# A Nanobody Against an AprI/Inh Family Metalloprotease Inhibitor

The target is an AprI/Inh family metalloprotease inhibitor from an uncultured Sphingomonas species, possibly one domain of the full protein. The binder is a nanobody of 117 residues, numbered sequentially along the chain.

Target sequence: MADQSSDLQASLRMAEPSEIAGPRLVIGVNVRCGIRLTLDRIESANGWRVTDSEGCLTTLLPGAIAWRPAPDGIDLAGADGLTVVHFDAEGKGQAPSGAALTLARAE

Starting nanobody: QVQLQESGGGLVQAGGSLRLSCAASGSISSFPFLGWYRQAPGKQRELVAVIYGGRAYYADSVKGRFTISRDNAKNTVYLQMDSLRPEDTAVYYCNASEFFGSGDSYWGQGTQVTVSS

In silico complex, binder last:
């Protein structure tokens, strides 16, 4: 997607998958879930595989198996290609239950 | 392969409304990215509104004034444009993409929207 714009008008921006991929934490009220945003494509989800070696993501965000860049953020998505949660540019998101979540870089 | 045809553009006075339609020759329910772009004279093409992963996203310049929607039964995507301003004058393009990041799988030919003061 072209992101070269004039100084006179704002536009939505999407990063490349390779700029985003890597380890992350999904942080809720009483949970810190380590995940990895991989570059392994899942066509049915229109995105890339999220690995969750500790199994915590399947409890926190049932059905979230993939991730993708989104306008001004990052989405986690299900096998059907629908967004489960959108994290904005500051990493803030909301689970389908309404619970607040934060997506942060992991160390 | 899908063909997209925009309609509903025209000349309108500031403060007015238009509804753009984008009819598809094939099913749009299978496309992960359905959106509207616009290009004003002397400006680069910009994303205005998109339905992506079942969620609508809008450029800040149009939030609260424009609404994107879809009707899968009619294979049509709509852009309802209210409270139009002269700055909204542009050619509006419909886009459907099979792959995120490429953004240019299928494009319509565009429809002119002109908002007079």
């Amino acid at each position: 997607m072209a992101d070269q714009s004039s100084d006179l008008q704002a536009s939505l921006r999407m990063a490349e998958p390779s700029e985003i991929a890597g380890p992350r934490l999904v942080i809720g009220v009483n949970v810190r879930c380590g995940i990895r945003l991989t570059l392994d494509r899942i066509e049915s989800a229109n995105g890339w595989r999220v690995t969750d070696s500790e199994g915590c993501l399947t409890t926190l965000l049932p059905g979230a198996i993939a991730w993708r860049p989104a306008p001004d953020g990052i989405d986690l998505a299900g096998a059907d290609g629908l967004t489960v949660v959108h994290f904005d540019a500051e990493g803030k998101g909301q689970a389908p239950s309404g619970a607040a979540l934060t997506l942060a870089r992991a160390e | 392969q899908v063909q997209l045809q925009e309609s509903g553009g025209g000349l309108v006075q500031a403060g007015g409304s238009l509804r753009l339609s984008c009819a598809a020759s094939g099913s749009i329910s299978s496309f992960p990215f359905l959106g509207w772009y616009r290009q004003a004279p002397g400006k680069q093409r910009e994303l205005v509104a998109v339905i992506y992963g079942g969620r609508a996203y809008y450029a800040d310049s149009v939030k609260g004034r424009f609404t994107i929607s879809r009707d899968n039964a009619k294979n049509t995507v709509y852009l309802q444009m209210d409270s139009l301003r002269p700055e909204d004058t542009a050619v509006y393009y419909c886009n459907a993409s099979e792959f995120f990041g490429s953004g240019d799988s299928y494009w319509g030919q565009g429809t002119q929207v002109t908002v007079s003061s």

Every structure and binding outcome here is computed, not measured in a laboratory.

In the starting model, CDR2 does much of the work. Binder Tyr52 lies against target Arg68, Ala70 and Pro71 and hydrogen-bonds to Arg68 and the backbone of Pro69. Binder Tyr57 covers target Pro71 and His86 and hydrogen-bonds to Asp75, while Arg55 also touches His86. Gly53 pairs backbone to backbone with target Thr83. From CDR1, Pro32 meets target Asn46 and Phe33 meets Met14. Framework Leu47 rests on target Leu12. In CDR3, Phe99 contacts target Arg41 and Trp48, and Phe100 contacts Met14 and Pro69.

Each design below mutates the template, meaning the best design so far, and is compared with it.

## 1. Tyr57→Gly

Q: Is the Tyr57→Gly design predicted to weaken or strengthen the association of the binder with the target?

A: It is predicted to weaken it, and the template stays. Tyr57, in CDR2, covers target Pro71 and His86 and hydrogen-bonds to Asp75. With Gly57 the model settles on no reliable placement, so new contacts cannot be read. Glycine has no side chain to replace either the packing or the hydrogen bond, which probably accounts for the loss.

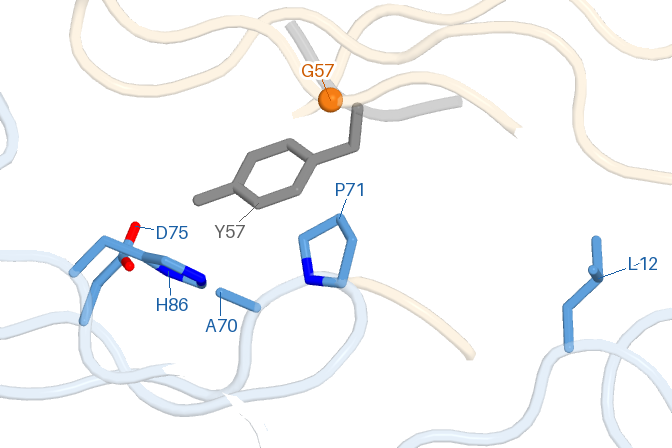
Close-up of Tyr57→Gly, old side chain gray, new one orange and target residues blue, including Pro71, Asp75 and His86. Each close-up shows one of several predicted models, with close polar atoms joined by dashes; a bond that most other predictions lack is treated as absent in the text.

## 2. Phe100→Tyr

Q: May I ask whether the Phe100→Tyr design is predicted to bind the target less or more avidly than the template?

A: About equally avidly, by prediction, so the template is kept. Phe100, in CDR3, packs against target Met14 and Pro69. Tyr100 keeps Pro69, exchanges Met14 for Pro17 and Trp48, and makes no listed hydrogen bond. One aromatic ring replaces another, which may be why little changes.

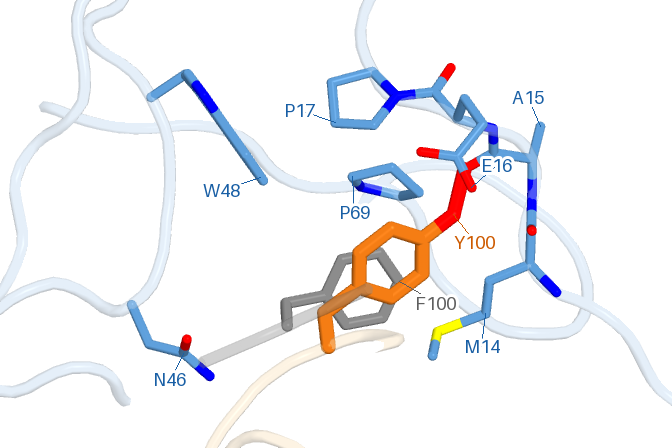
Close-up of Phe100→Tyr with target residues including Met14, Pro17, Trp48 and Pro69.

## 3. Tyr57→Phe

Q: In which direction is affinity for the target predicted to move with Tyr57→Phe?

A: Downward, and the template stays. This mutation keeps the ring of Tyr57 and removes only its hydroxyl, and with it the hydrogen bond to target Asp75. The model again finds no dependable pose, so the fate of the packing on Pro71 and His86 is unknown. The likely inference is that the ring alone is not enough here.

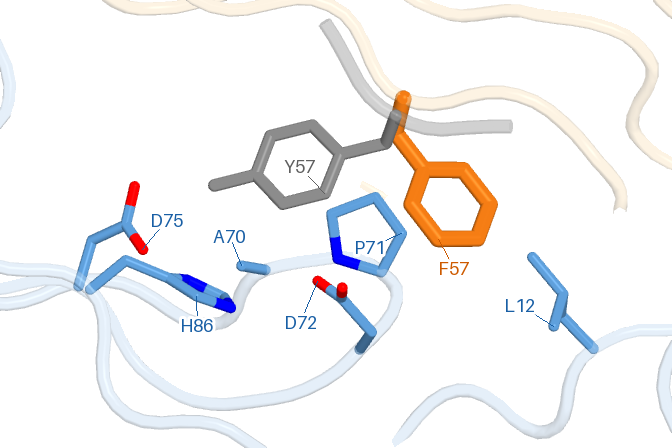
Close-up of Tyr57→Phe with target residues including Pro71, Asp72, Asp75 and His86.

## 4. Arg55→Glu

Q: Should I expect Arg55→Glu to leave predicted binding to the target intact, or change it?

A: Expect a predicted change for the worse; the template stays. Arg55, in CDR2, lies against target His86. Glu55 has no trustworthy modelled position. The mutation swaps a positive charge for a negative one in a region that also holds target Asp75, so repulsion is a plausible cause, though the contacts cannot confirm it.

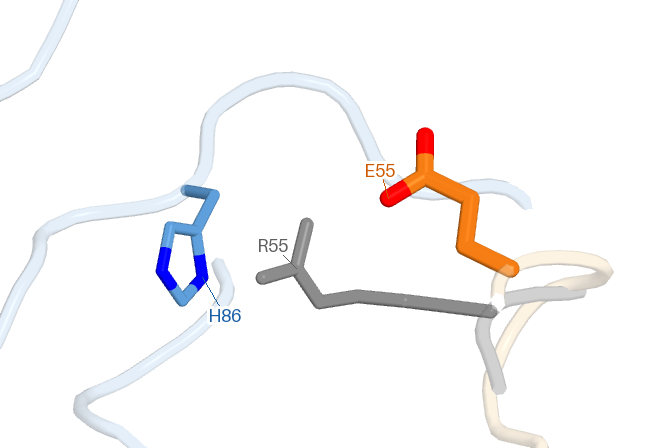
Close-up of Arg55→Glu with target residue His86.

## 5. Phe33→Trp with Ala59→Leu

Q: Is the design carrying Phe33→Trp and Ala59→Leu predicted to weaken or strengthen the association of the binder with the target?

A: It is predicted to strengthen it by a large margin, and both mutations enter the template. In CDR1, Trp33 keeps the packing of Phe33 on target Met14. In CDR2, Ala59 only grazes target Leu12, whereas Leu59 rests on Ser11. Phe100 also gains contact with Arg68. Both new side chains offer more nonpolar surface, a likely help, but this design cannot divide the credit between them.

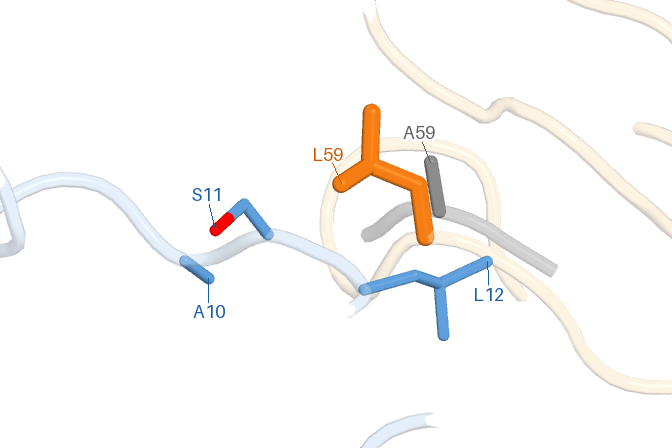
Close-up of Ala59→Leu with target residues Ala10, Ser11 and Leu12.

## 6. Tyr52→Gln

Q: Is the Tyr52→Gln design predicted to bind the target less or more avidly than the template?

A: Far less avidly, by prediction, and the template stays. Tyr52 now packs on target Met14, Arg68, Ala70 and Pro71 and hydrogen-bonds to the backbone of Pro69. Gln52 retains only Arg68. The binder shifts: Trp33 leaves Met14 for Ala70, and Phe100 gives up Trp48 and Arg68 while gaining Ala70. Glutamine is polar but has no aromatic ring, so it is probably a poor substitute on this largely nonpolar patch.

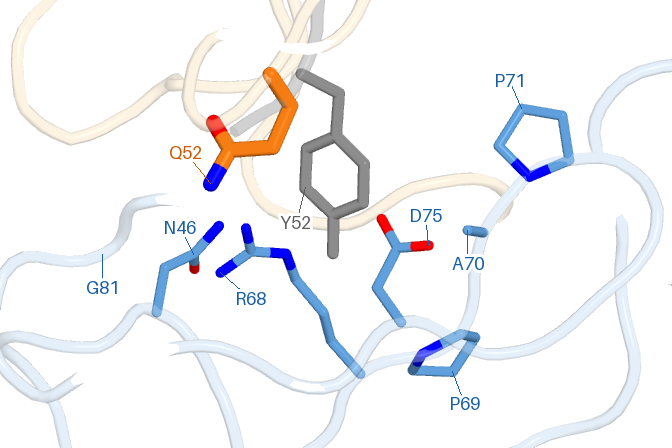
Close-up of Tyr52→Gln with target residues including Arg68, Pro69, Ala70 and Pro71.

## 7. Leu59→Ala

Q: In which direction is affinity for the target predicted to move with Leu59→Ala?

A: Nowhere to speak of; the prediction is about level, and the template keeps Leu59. Leu59 touches target Ser11, while Ala59 has no lasting contact, and Phe100 loses Arg68. This reversal isolates one half of the earlier pair. It suggests that Leu59 adds little by itself and that Trp33 accounts for most of that gain.

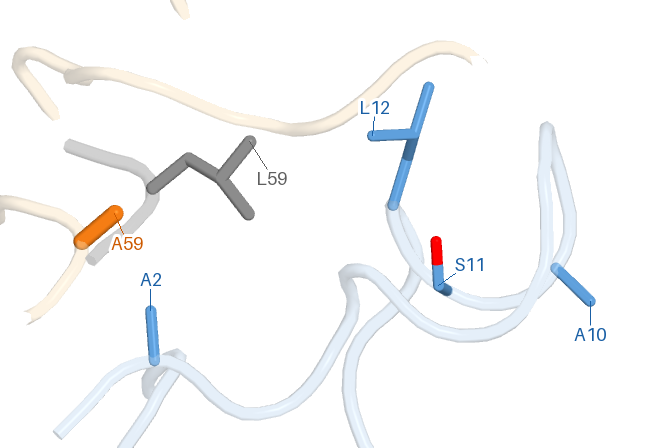
Close-up of Leu59→Ala with target residues Ala2, Ala10, Ser11 and Leu12.

## 8. Tyr57→Phe, on the newer template

Q: Should I expect Tyr57→Phe to leave predicted binding intact in this template, or change it?

A: Expect a large predicted change for the worse; the template stays. Tyr57 here packs on target Ala70, Pro71 and His86 and hydrogen-bonds to Asp75. Phe57 again yields no pose worth reading. Since only the hydroxyl is removed, its polar contact with the acidic side chain probably matters in this template too.

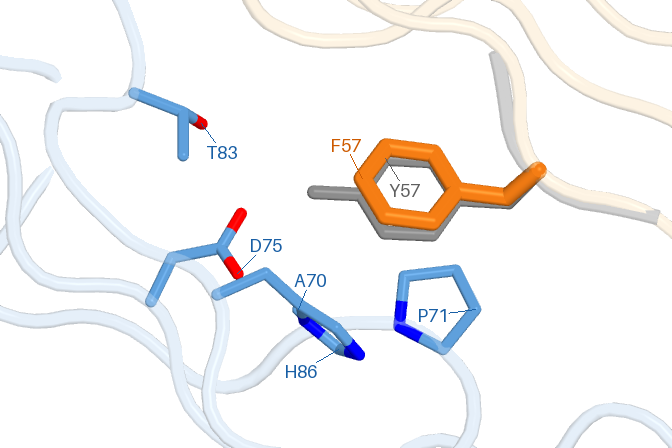
Close-up of Tyr57→Phe, laid onto the earlier design's pose, with target residues including Pro71, Asp75 and His86.

## 9. Gly54→Met

Q: Is the Gly54→Met design predicted to weaken or strengthen the association of the binder with the target?

A: It is predicted to weaken it greatly, and the template stays. Gly54, in CDR2, comes only just within reach of target Leu82. Met54 gives no clear modelled placement. A long side chain where there was none may not fit, but no contacts are available to test that.

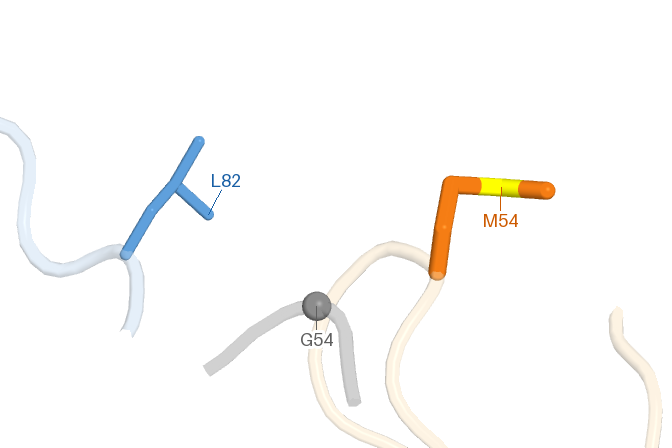
Close-up of Gly54→Met, laid onto the earlier design's pose, with target residue Leu82.

## 10. Tyr58→Arg

Q: Is the Tyr58→Arg design predicted to bind the target less or more avidly than the template?

A: Far less avidly, by prediction, so the template stays. Tyr58, in CDR2, makes only marginal contact with target Leu12, and Arg58 has no settled pose. A charged side chain suits a nonpolar neighbor like Leu12 poorly, yet so slight a contact does not really explain so large a drop.

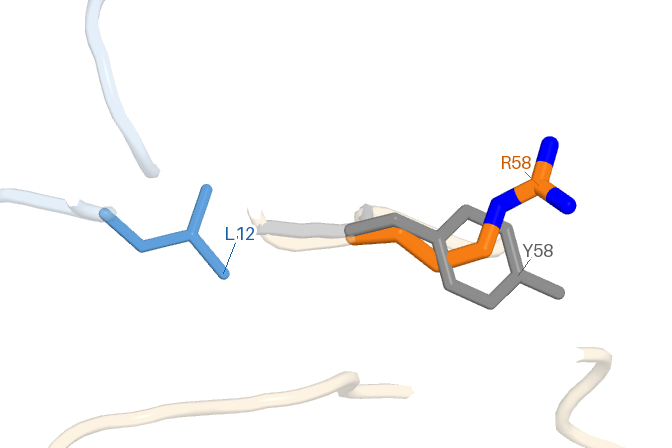
Close-up of Tyr58→Arg, laid onto the earlier design's pose, with target residue Leu12.

## 11. Gly53→Phe

Q: In which direction is affinity for the target predicted to move with Gly53→Phe?

A: Upward, clearly, and Phe53 joins the template. Gly53, in CDR2, shares a backbone-to-backbone hydrogen bond with target Thr83. Phe53 gives that up and packs on Asn46 and Arg68 instead. Tyr52 also gains Pro69, and Arg55 forms a salt bridge with Asp75. The added aromatic surface probably more than repays the lost hydrogen bond.

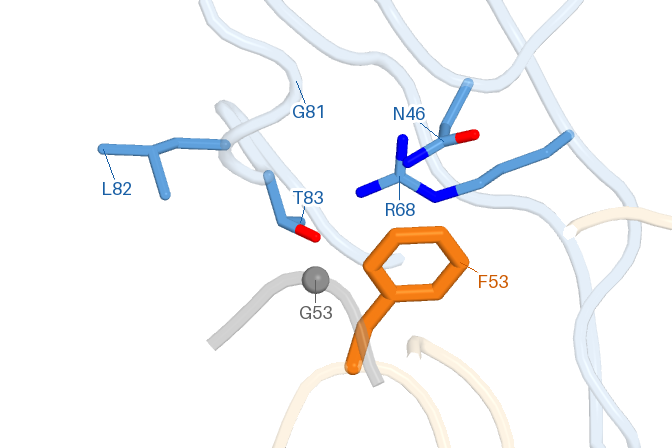
Close-up of Gly53→Phe with target residues including Asn46, Arg68 and Thr83.

## 12. Tyr52→Leu with Phe99→Leu

Q: Should I expect Tyr52→Leu and Phe99→Leu together to leave predicted binding intact, or change it?

A: Expect a predicted change for the worse; the template stays. Tyr52 packs on target Met14, Pro69, Ala70 and Pro71 and hydrogen-bonds to the backbone of Pro69; Leu52 keeps only Pro71. In CDR3, Phe99 covers Arg41, Asn46, Gly47, Trp48 and Arg68, while Leu99 just brushes Met14. The binder shifts, and Tyr57 loses Pro71 and a hydrogen bond to Asp72. New contacts from Tyr37 to Gln9 do not compensate. Losing two aromatic rings probably hurts, but their shares cannot be separated.

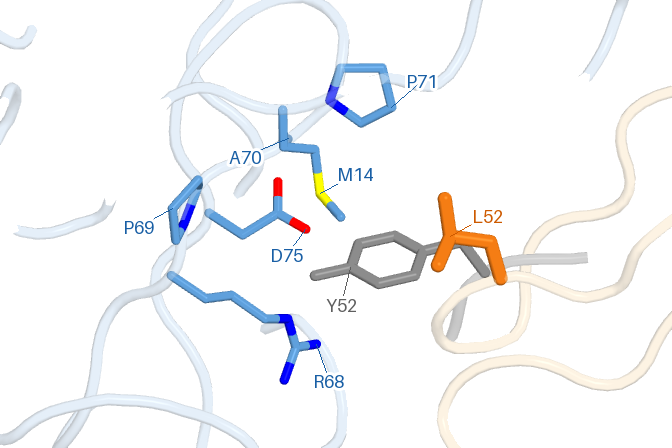
Close-up of Tyr52→Leu with target residues including Met14, Pro69, Ala70 and Pro71.

## 13. Phe100→Tyr, on the newer template

Q: Is Phe100→Tyr predicted to weaken or strengthen the association of this template with the target?

A: It is predicted to strengthen it clearly, and Tyr100 is carried forward. Phe100 packs on target Met14, Trp48, Arg68 and Pro69. Tyr100 keeps all but Arg68, adds Pro17, and hydrogen-bonds to the backbone of Ala15. That bond was absent when the same mutation was tried on the starting design, and may explain the different result.

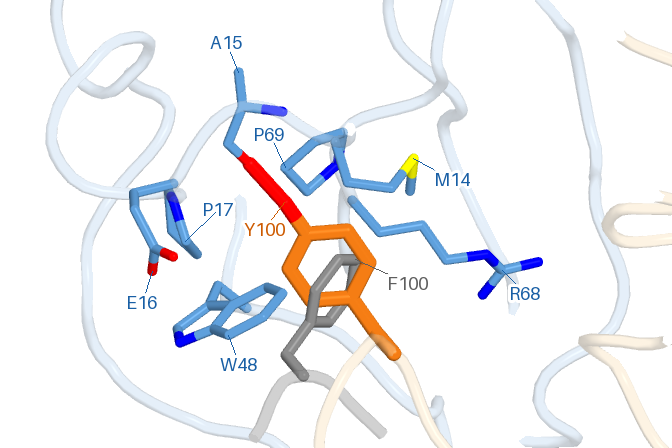
Close-up of Phe100→Tyr with target residues including Met14, Ala15, Pro17, Trp48 and Pro69.

## 14. Tyr57→Asp

Q: Is the Tyr57→Asp design predicted to bind the target less or more avidly than the template?

A: Far less avidly, by prediction, and the template stays. Tyr57 now packs on target Pro71 and Asp72 and hydrogen-bonds to Asp72. Asp57 reaches Leu12 and Asp72 but loses Pro71 and the hydrogen bond. Trp33 gains Pro71. Two negative charges now sit close together, and their repulsion is a likely cause.

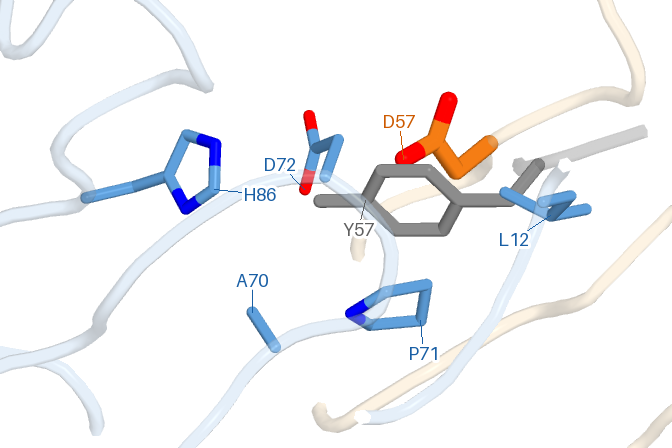
Close-up of Tyr57→Asp with target residues including Leu12, Pro71 and Asp72.

## 15. Tyr57→Asn with Tyr58→Trp

Q: In which direction is affinity for the target predicted to move with Tyr57→Asn and Tyr58→Trp together?

A: Downward, by a large margin, and the template stays. Asn57 keeps the packing on target Pro71 and Asp72 and the hydrogen bond to Asp72, and even adds Leu12. Trp58, like Tyr58, merely skims Leu12. The contacts therefore do not explain the drop. Loss of the aromatic ring at 57 may contribute, but the two mutations cannot be told apart.

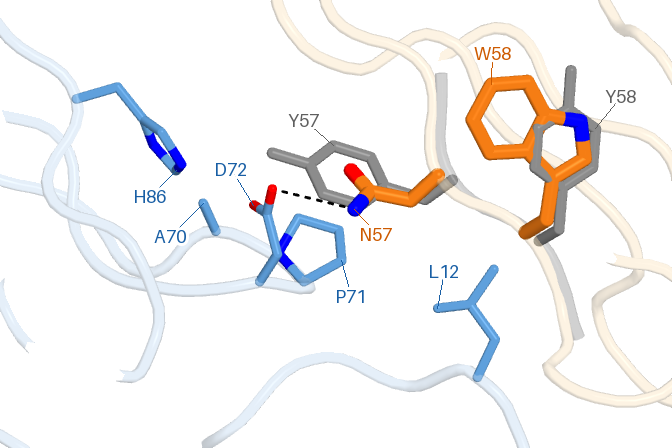
Close-up of Tyr57→Asn and Tyr58→Trp with target residues including Leu12, Pro71 and Asp72.

## 16. Pro32→Asn

Q: Should I expect Pro32→Asn to leave predicted binding to the target intact, or change it?

A: Expect a clear predicted change for the better, and Asn32 enters the template. Pro32, in CDR1, has only a glancing contact with target Asn46, and Asn32 has the same. Elsewhere, Tyr57 gains packing on Leu12. Asparagine's polar side chain may suit polar Asn46 better, but the contacts leave the gain largely unexplained.

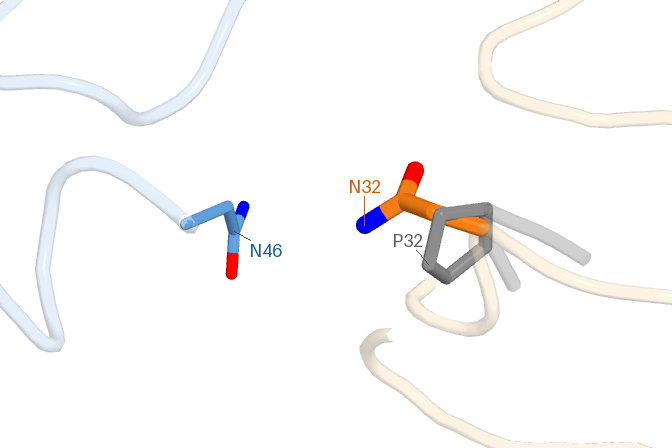
Close-up of Pro32→Asn with target residue Asn46.

## The final design

The last template is the best design overall, predicted to bind far better than the start. It carries Asn32, Trp33, Phe53, Leu59 and Tyr100.

Final nanobody: QVQLQESGGGLVQAGGSLRLSCAASGSISSFNWLGWYRQAPGKQRELVAVIYFGRAYYLDSVKGRFTISRDNAKNTVYLQMDSLRPEDTAVYYCNASEFYGSGDSYWGQGTQVTVSS

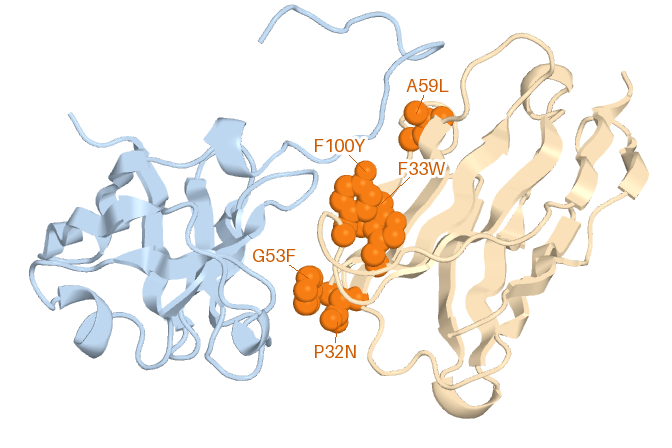
The whole final complex, target pale blue and binder pale orange, with the side chains that differ from the start as orange spheres.

## What this target wants from a binder

The predictions favor aromatic side chains across a mostly nonpolar surface with polar and charged edges. Position 52 wants tyrosine, which covers target Met14, Pro69, Ala70 and Pro71 and bonds to the backbone of Pro69; glutamine fares far worse, and leucine fails alongside a second mutation. Position 57 wants both the ring and the hydroxyl of tyrosine near target Asp72 and Asp75. Glycine, phenylalanine and aspartate all lose there, as does asparagine in a paired design.

Tryptophan at 33, against Met14, probably brings most of the paired gain, with leucine at 59 nearly neutral. Phenylalanine at 53 suits Asn46 and Arg68. Tyrosine at 100 helps only in the later template. Phenylalanine at 99 spans Arg41, Asn46, Trp48 and Arg68, though its value was never isolated. Arginine at 55 suits Asp75, and asparagine at 32 helps for unclear reasons.

What to avoid, by the same predictions, is negative charge near the target's aspartates, methionine at 54 and arginine at 58.